User: The target is the JmjC domain of human lysine-specific demethylase 4B, which removes methyl groups from histone lysines. Where does this 86-residue minibinder sit on it?

Target sequence: VAQWNIGSLRTILDMVERECGTIIEGVNTPYLYFGMWKTTFAWHTEDMDLYSINYLHFGEPKSWYAIPPEHGKRLERLAIGFFPGSSQGCDAFLRHKMTLISPIILKKYGIPFSRITQEAGEFMITFPYGYHAGFNHGFNCAESTNFATLRWIDYGKVATQCTC

Starting binder: MKKRKVSILITIYLAGNTIFIRSNNPDGAEILQAIFEGFERAEKEGKYTAEDKAERIDQALLELLESRPDPEDIDVFIVIKKLEEN

This is the structural model for those sequences.
């Protein structure tokens, strides 16, 4: 079984990103995440509504909830209703990554979503303006980066930014 | 020494515009290379859906795994599955 480290994955990402004519260099900054048992990440889209790719290097699984981009505005409206104080302080308060909304609530209000459990050695790719959230089942290490294509540019032009 | 047959199973899950790739392949570099190759092919052909991109990732994976410099007895199975919402 191959043993992955951050240097190996980053080197591969550097080579691939330079060879793809539709992938825009300069937005691909690898981030290393260490998960702890039952730690969560709140609902968000990526900065500038970029694509992301996430590789789980080792450890316990990471579970994800993902909302199709065409329904992202519905999540935003729901969040404003549940957290009106937060929305008064910032036009894009979900970017603060502090808002947890359970799947039970999403189902109650008819917001479509999928659940995906990522195991070590697996990749997860999110598309522009794709809201996602989740949790770690235990200790793990993941690496992620954002990337763009030419088609992403229109998403970047209209991406809502934090004002505070 | 007996040669052992190697089976590689790759499942590409589609959840709206999210792609998730599960693989028993120990070399993540090949998966990563195929992901970006598939995205590139799809974009150049004017194909922009997650489904279109998954199809090109599938193609790129097969080509890459079959072109390995060390001959191995490898069975490659690639499946694309759409996940149900809610």
């Amino acid at each position: 079984v191959a043993q992955w480290n951050i240097g190996s994955l980053r080197t591969i990402l550097d080579m691939v990103e330079r060879e793809c004519g539709t992938i825009i260099e300069g937005v691909n900054t690898p981030y290393l995440y260490f998960g702890m048992w039952k730690t969560t990440f709140a609902w968000h889209t990526e900065d500038m509504d970029l694509y992301s790719i996430n590789y789980l290097h080792f450890g316990e699984p990471k579970s994800w909830y993902a909302i199709p981009p065409e329904h992202g505005k519905r999540l935003e409206r729901l969040a404003i209703g549940f957290f009106p104080g937060s929305s008064q302080g910032c036009d894009a308060f979900l970017r603060h990554k502090m808002t947890l909304i359970s799947p039970i609530i999403l189902k109650k209000y008819g917001i479509p979503f999928s659940r995906i459990t990522q195991e070590a050695g697996e990749f997860m790719i999110t598309f522009p303006y794709g809201y996602h959230a989740g949790f770690n089942h235990g200790f793990n290490c993941a690496e992620s980066t954002n990337f763009a294509t030419l088609r992403w540019i229109d998403y970047g032009k209209v991406a809502t930014q934090c004002t505070c | 020494m007996k040669k052992r047959k190697v089976s590689i199973l790759i499942t590409i899950y589609l959840a709206g515009n999210t792609i998730f790739i599960r693989s028993n392949n120990p070399d993540g570099a090949e998966i990563l290379q195929a992901i970006f190759e598939g995205f590139e092919r799809a974009e150049k052909e004017g194909k922009y859906t997650a489904e279109d991109k998954a199809e090109r990732i599938d193609q790129a994976l097969l080509e890459l795994l079959e072109s390995r410099p060390d001959p191995e007895d490898i069975d490659v199975f690639i499946v694309i599955k759409k996940l149900e919402e809610n």

Reply: The binder's second strand pairs with the target strand carrying F123 and I125, while its first helix covers a largely hydrophobic surface running from target I12 toward R151. All structures and binding effects here are computed, not measured.

User: The first step makes four binder substitutions: S23N, L32V, Y48W and K53Q. S23 grazes target G121 and E122, L32 rests on target I12, L13 and F123, Y48 on target R151, and K53 on target F127. Are they tolerated without loss of affinity?

Reply: No, predicted affinity drops, so the starting design stays. No reliable binding arrangement emerges. The shorter valine may underfill the hydrophobic patch, but any of the four could be responsible.

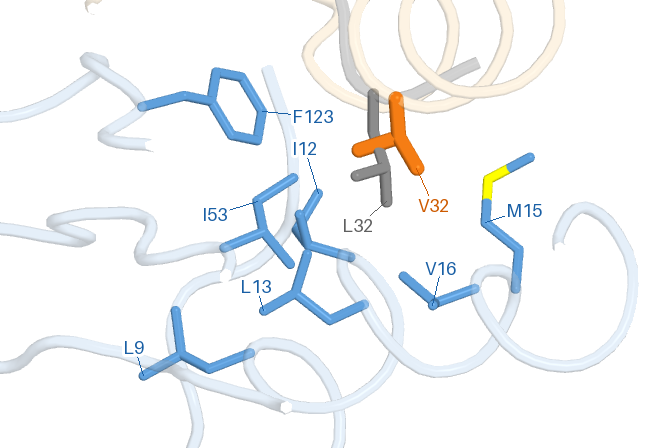
L32V near target I12, L13 and F123, with the old side chain in gray, the new one in orange and target residues in blue. Each close-up shows one of several predicted models, with close polar atoms joined by dashes; some don't hold up in repeat predictions, and the text doesn't count them.

User: Binder G28, in the first helix, only brushes target F123. Is G28A a favourable change?

Reply: No, it is predicted to be strongly unfavourable and is dropped. The variant has no dependable placement. Since alanine adds just a methyl group, the helix probably sits too close to the target here to admit a side chain.

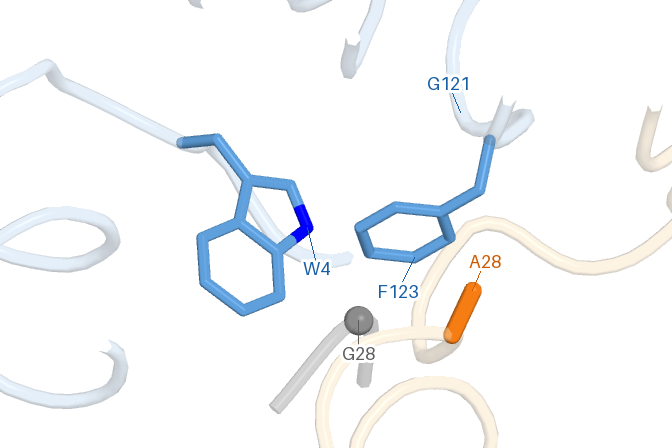
G28A laid onto the earlier design's pose, beside target W4, G121 and F123.

User: Binder A50, in the second helix, lies against target F127. What happens to affinity with A50R?

Reply: Predicted affinity falls sharply, so A50 stays. There is no trustworthy complex to inspect, but a long, charged side chain plausibly fits poorly in a small hydrophobic contact.

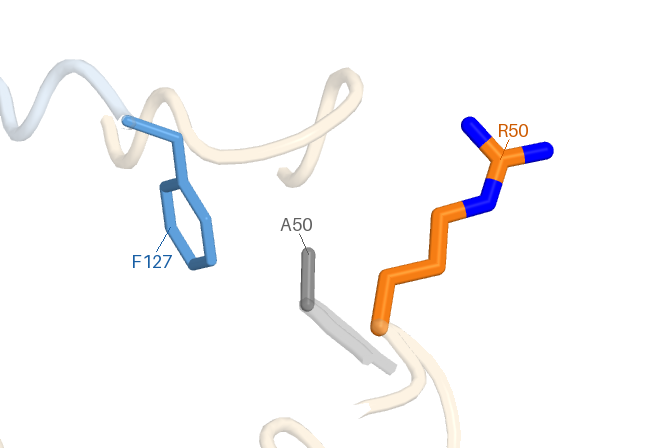
A50R overlaid on the earlier pose, next to target F127.

User: Binder P26 is a loop residue with no steady target contact, and K53 leans on target F127. Do P26M and K53F leave binding intact?

Reply: No, they impair predicted binding and are set aside. M26 makes no steady contact either, and F53 still meets target F127. Binder L32 gains target M15, and F36 trades target I23 for E19, while binder E40 loses its hydrogen bond to the target G21 backbone. That suggests a small shift of the first helix, which neither substitution clearly explains.

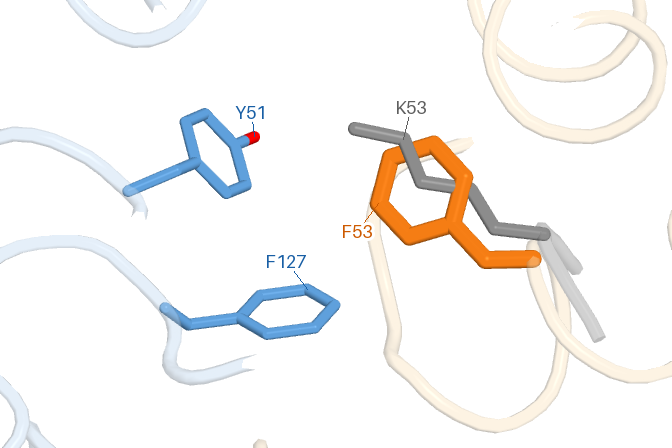
K53F with target Y51 and F127.

User: Binder E43, in the first helix, touches target T22 and hydrogen-bonds to T149. Does the E43Y variant hold on as well as before?

Reply: No, it is predicted to hold on far less well, so E43 remains. The pose becomes uncertain. Tyrosine may be too bulky to preserve the hydrogen bond, and it removes a negative charge near target R151.

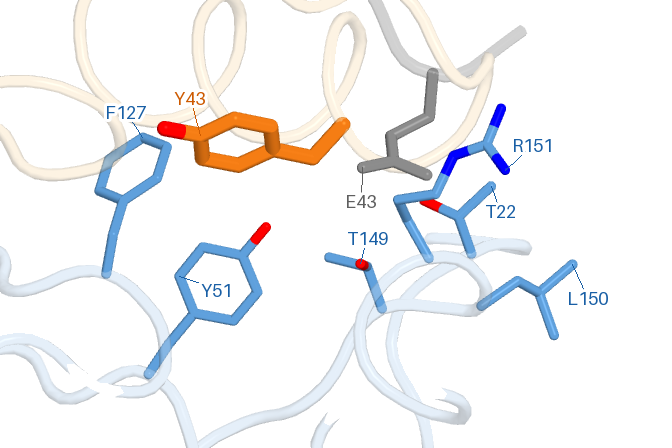
E43Y superimposed on the earlier pose, among target T22, T149 and R151.

User: Binder T18, on the pairing strand, contacts target M124 and T126. The terminal N86 touches target F113 and shares a backbone hydrogen bond with it. Are T18V and N86S tolerated?

Reply: Yes, and predicted affinity even improves, making this the best design so far. V18 keeps target M124 but not T126, and S86 keeps both interactions with target F113. Binder L32 picks up target M15, while binder L83 leaves target I116. Valine favors strands and may suit the neighboring methionine, though the two substitutions cannot be separated.

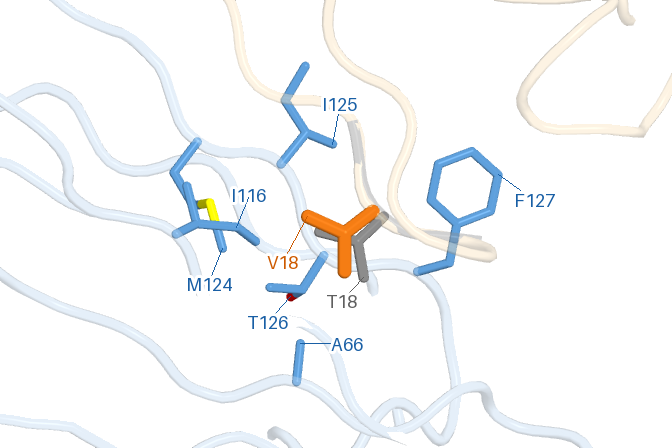
T18V beside target M124 and T126.

User: Now take I19L, A29L, F39H and E40H. Binder I19 pairs with target I125 and touches F127, and A29 grazes target M15. Binder F39 nestles among target Y51, I125, F127 and F147, and E40 hydrogen-bonds to the backbone of target G21 and T22. Is this set favourable?

Reply: No, it is predicted to be very unfavourable, and none of it is kept. No convincing complex forms in the model. A polar histidine in the hydrophobic pocket of F39 is one suspect, as is the lost carboxylate of E40.

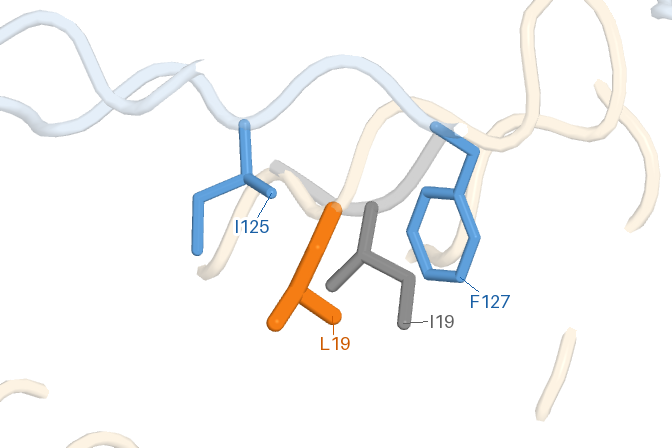
I19L with target I125 and F127.

User: Binder Y48 sits in a loop against target R151. What does Y48R do to affinity?

Reply: Computed affinity falls steeply, so the tyrosine stays. The binder has no well-defined position. An aromatic ring can lie favorably against arginine, whereas a second arginine probably brings charge repulsion.

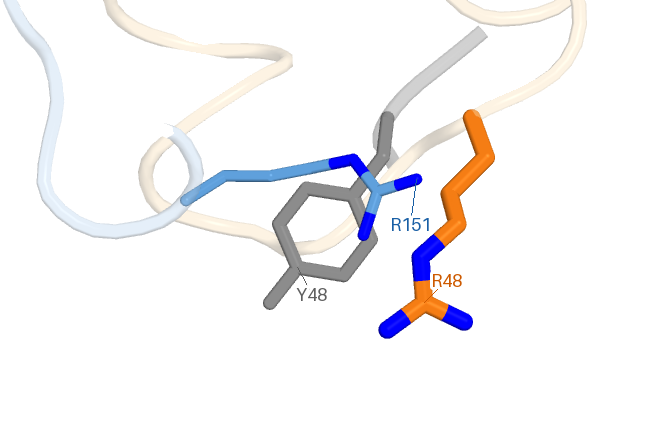
Y48R placed on the earlier pose, next to target R151.

User: Consider A15E, L32E, F36W and Y48F. Binder A15 touches target I116, and L32 touches target I12, L13, M15 and F123. Binder F36 meets target V16, I23, I53 and F147, and Y48 meets target R151. Do these leave binding intact?

Reply: No, predicted binding is badly impaired, and all four are discarded. E15 only skims target P68 and S114, and E32 retains just target F123. W36 keeps target I53 and F147 but swaps V16 and I23 for the target's first four residues. F48 stays on target R151 and adds a hydrogen bond through its backbone. Charges at two hydrophobic contacts and a larger ring seem to loosen the grip on the target helix.

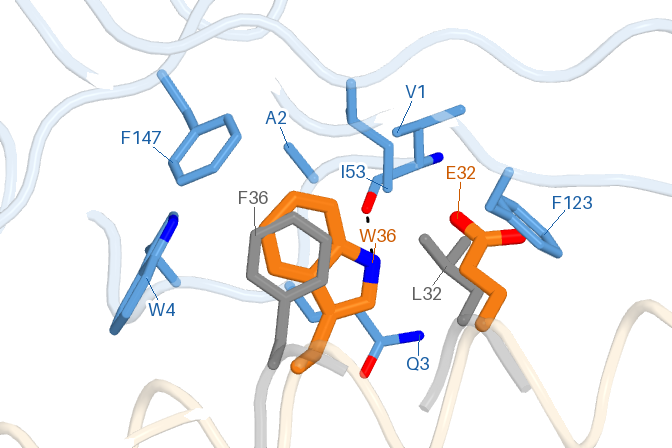
F36W and L32E with target W4, I53, F123 and F147.

User: Binder I19 and I21 form backbone hydrogen bonds with target I125 and F123 respectively. Does a variant with I19L and I21M hold on as well?

Reply: No, its predicted hold is much weaker, so both isoleucines remain. The model finds no secure pose. Isoleucine branches next to the backbone and favors strands, so losing two may unsettle the pairing. I19L has now appeared in two poorer variants, but never alone.

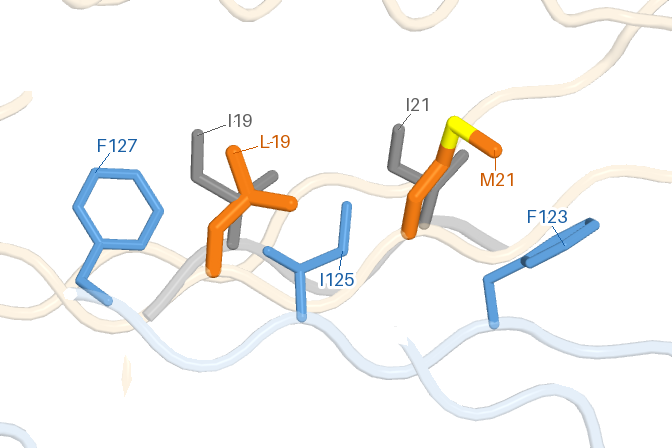
I19L and I21M along target F123, I125 and F127.

User: Next come F20S, I31L, L32Q and I35M. Binder F20 covers target I116, Q118, E122 and M124. The other three all touch target F123, with L32 also on the target helix and I35 on target I53 and I125. Are these tolerated?

Reply: No, much of the predicted affinity is lost, and the set is dropped. The placement is unreliable. Serine and glutamine probably give up hydrophobic contact, while the other two reshape the fit around target F123.

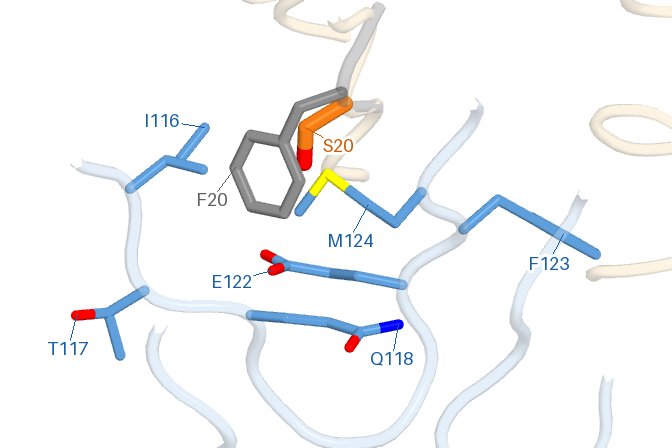
F20S near target I116, Q118, E122 and M124.

User: Binder R22 forms a salt bridge with target E122 and a hydrogen bond to the T117 backbone. Binder G28 brushes target I12 and F123, A29 brushes target M15, and I35 rests on target I53, F123 and I125. Is combining R22A, G28R, A29V and I35V favourable?

Reply: No, the prediction is strongly unfavourable, so nothing changes. There is no credible pose. Arginine likely crowds position 28, where even alanine fares poorly, though the missing salt bridge and smaller V35 could contribute.

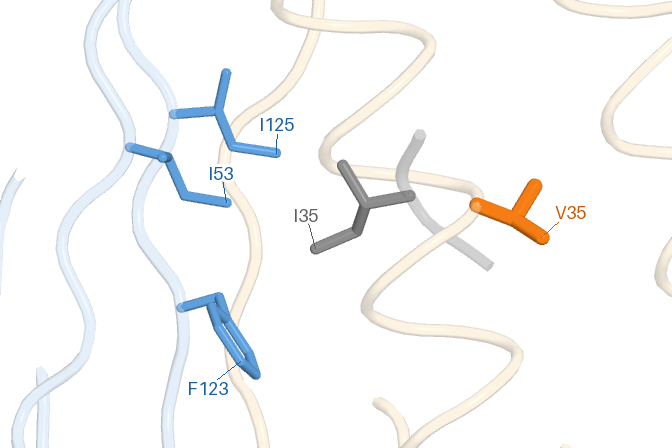
I35V laid onto the earlier pose, with target I53, F123 and I125.

User: In the best design so far, binder E43 hydrogen-bonds to target T149 and the R151 backbone, while E85 skims target P68 and P112 to S114. What happens to affinity with E43K and E85F?

Reply: Predicted affinity falls a long way, and both glutamates stay. The complex is poorly defined. Lysine cannot accept those hydrogen bonds and brings positive charge near target R151. That fits the E43Y result, although E85F may also matter.

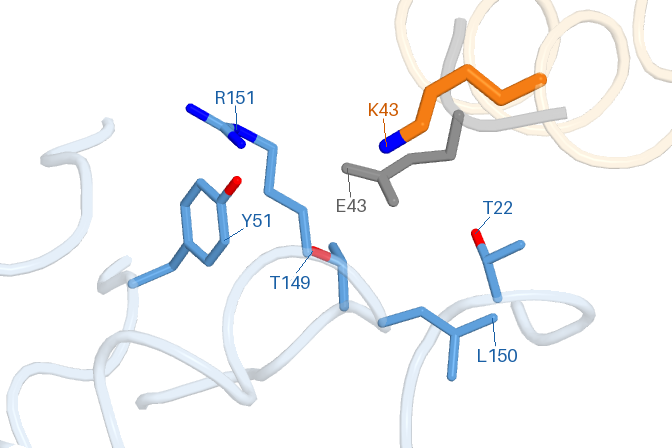
E43K overlaid on the earlier pose, near target T149 and R151.

User: Binder N17, in the loop before the pairing strand, touches target P69 and F127 and shares a backbone hydrogen bond with F127. Does N17E leave binding intact?

Reply: Yes, and predicted binding improves, so this becomes the best design so far. E17 keeps those contacts and adds a salt bridge with target R151, the likely source of the gain. Binder E43 also reaches target L150 and the Y48 backbone bonds to target R151, while binder L32 loses target M15.

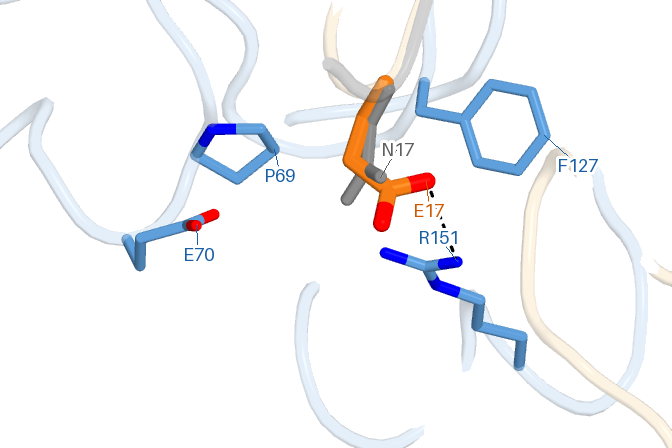
N17E with target P69, F127 and R151.

User: Take E17P, F20K, A29L and A50V. Binder E17 has the contacts just described, and F20 covers target I116, Q118, E122 and M124. Binder A29 now grazes target I12, and A50 touches target F127. Does this variant hold on as well?

Reply: Yes, it is predicted to hold on even better, and all four are kept. P17 gives up the salt bridge but retains the backbone bond and fits against target A66, I67, P68, P69 and G130. K20 still lies along target I116 and M124, adding a salt bridge with E122 and a hydrogen bond to the T117 backbone. L29 reaches target M15, and V50 stays on target F127. Binder Y13, G16 and R22 gain interactions with target I116, S114 and E119 respectively, while the extra E43 and Y48 contacts from the previous step disappear. Snugger packing and complementary charge may outweigh the losses, but no single substitution can take the credit.

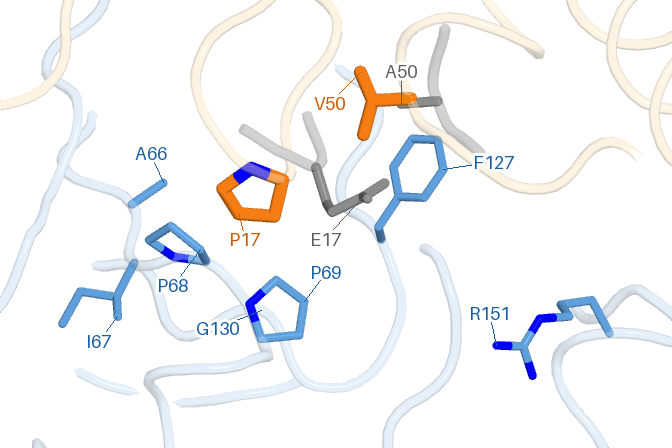
E17P and A50V with target A66, I67, P68, P69, F127 and G130.

User: Which design is best overall, and what does this target want from a binder?

Reply: That last variant is best, with far stronger predicted binding than the start and a confidently modelled interface. It carries N17P, T18V, F20K, A29L, A50V and N86S.

Final binder: MKKRKVSILITIYLAGPVIKIRSNNPDGLEILQAIFEGFERAEKEGKYTVEDKAERIDQALLELLESRPDPEDIDVFIVIKKLEES

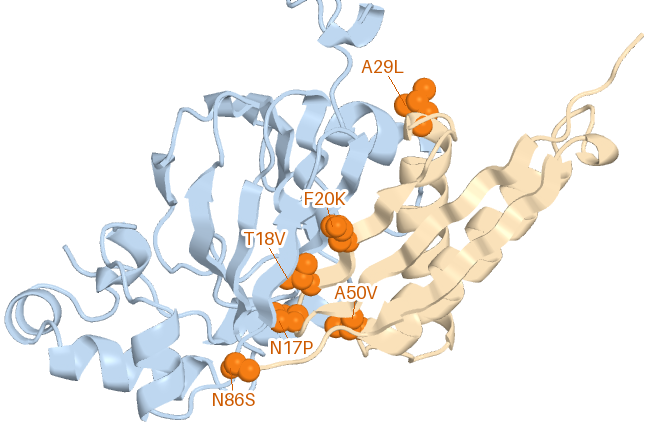
The whole final complex, with the target pale blue, the binder pale orange and side chains that differ from the start as orange spheres.

The predictions favor a binder strand paired with target F123 to F127, with isoleucines at 19 and 21 and valine at 18. Hydrophobic binder I31, L32, I35, F36 and F39 cover the adjoining surface, though their individual importance is untested. Lysine at 20 and arginine at 22 complement target E122, and R22 also reaches target E119. Binder position 17 accepts either glutamate reaching target R151 or proline fitting against target P68 and P69.

They also favor glycine at binder position 28, glutamate at 43, tyrosine at 48 and a small hydrophobic residue at 50. They argue against crowding position 28, putting polar or charged side chains on the helix's hydrophobic face or at position 50, and bringing positive charge near target R151.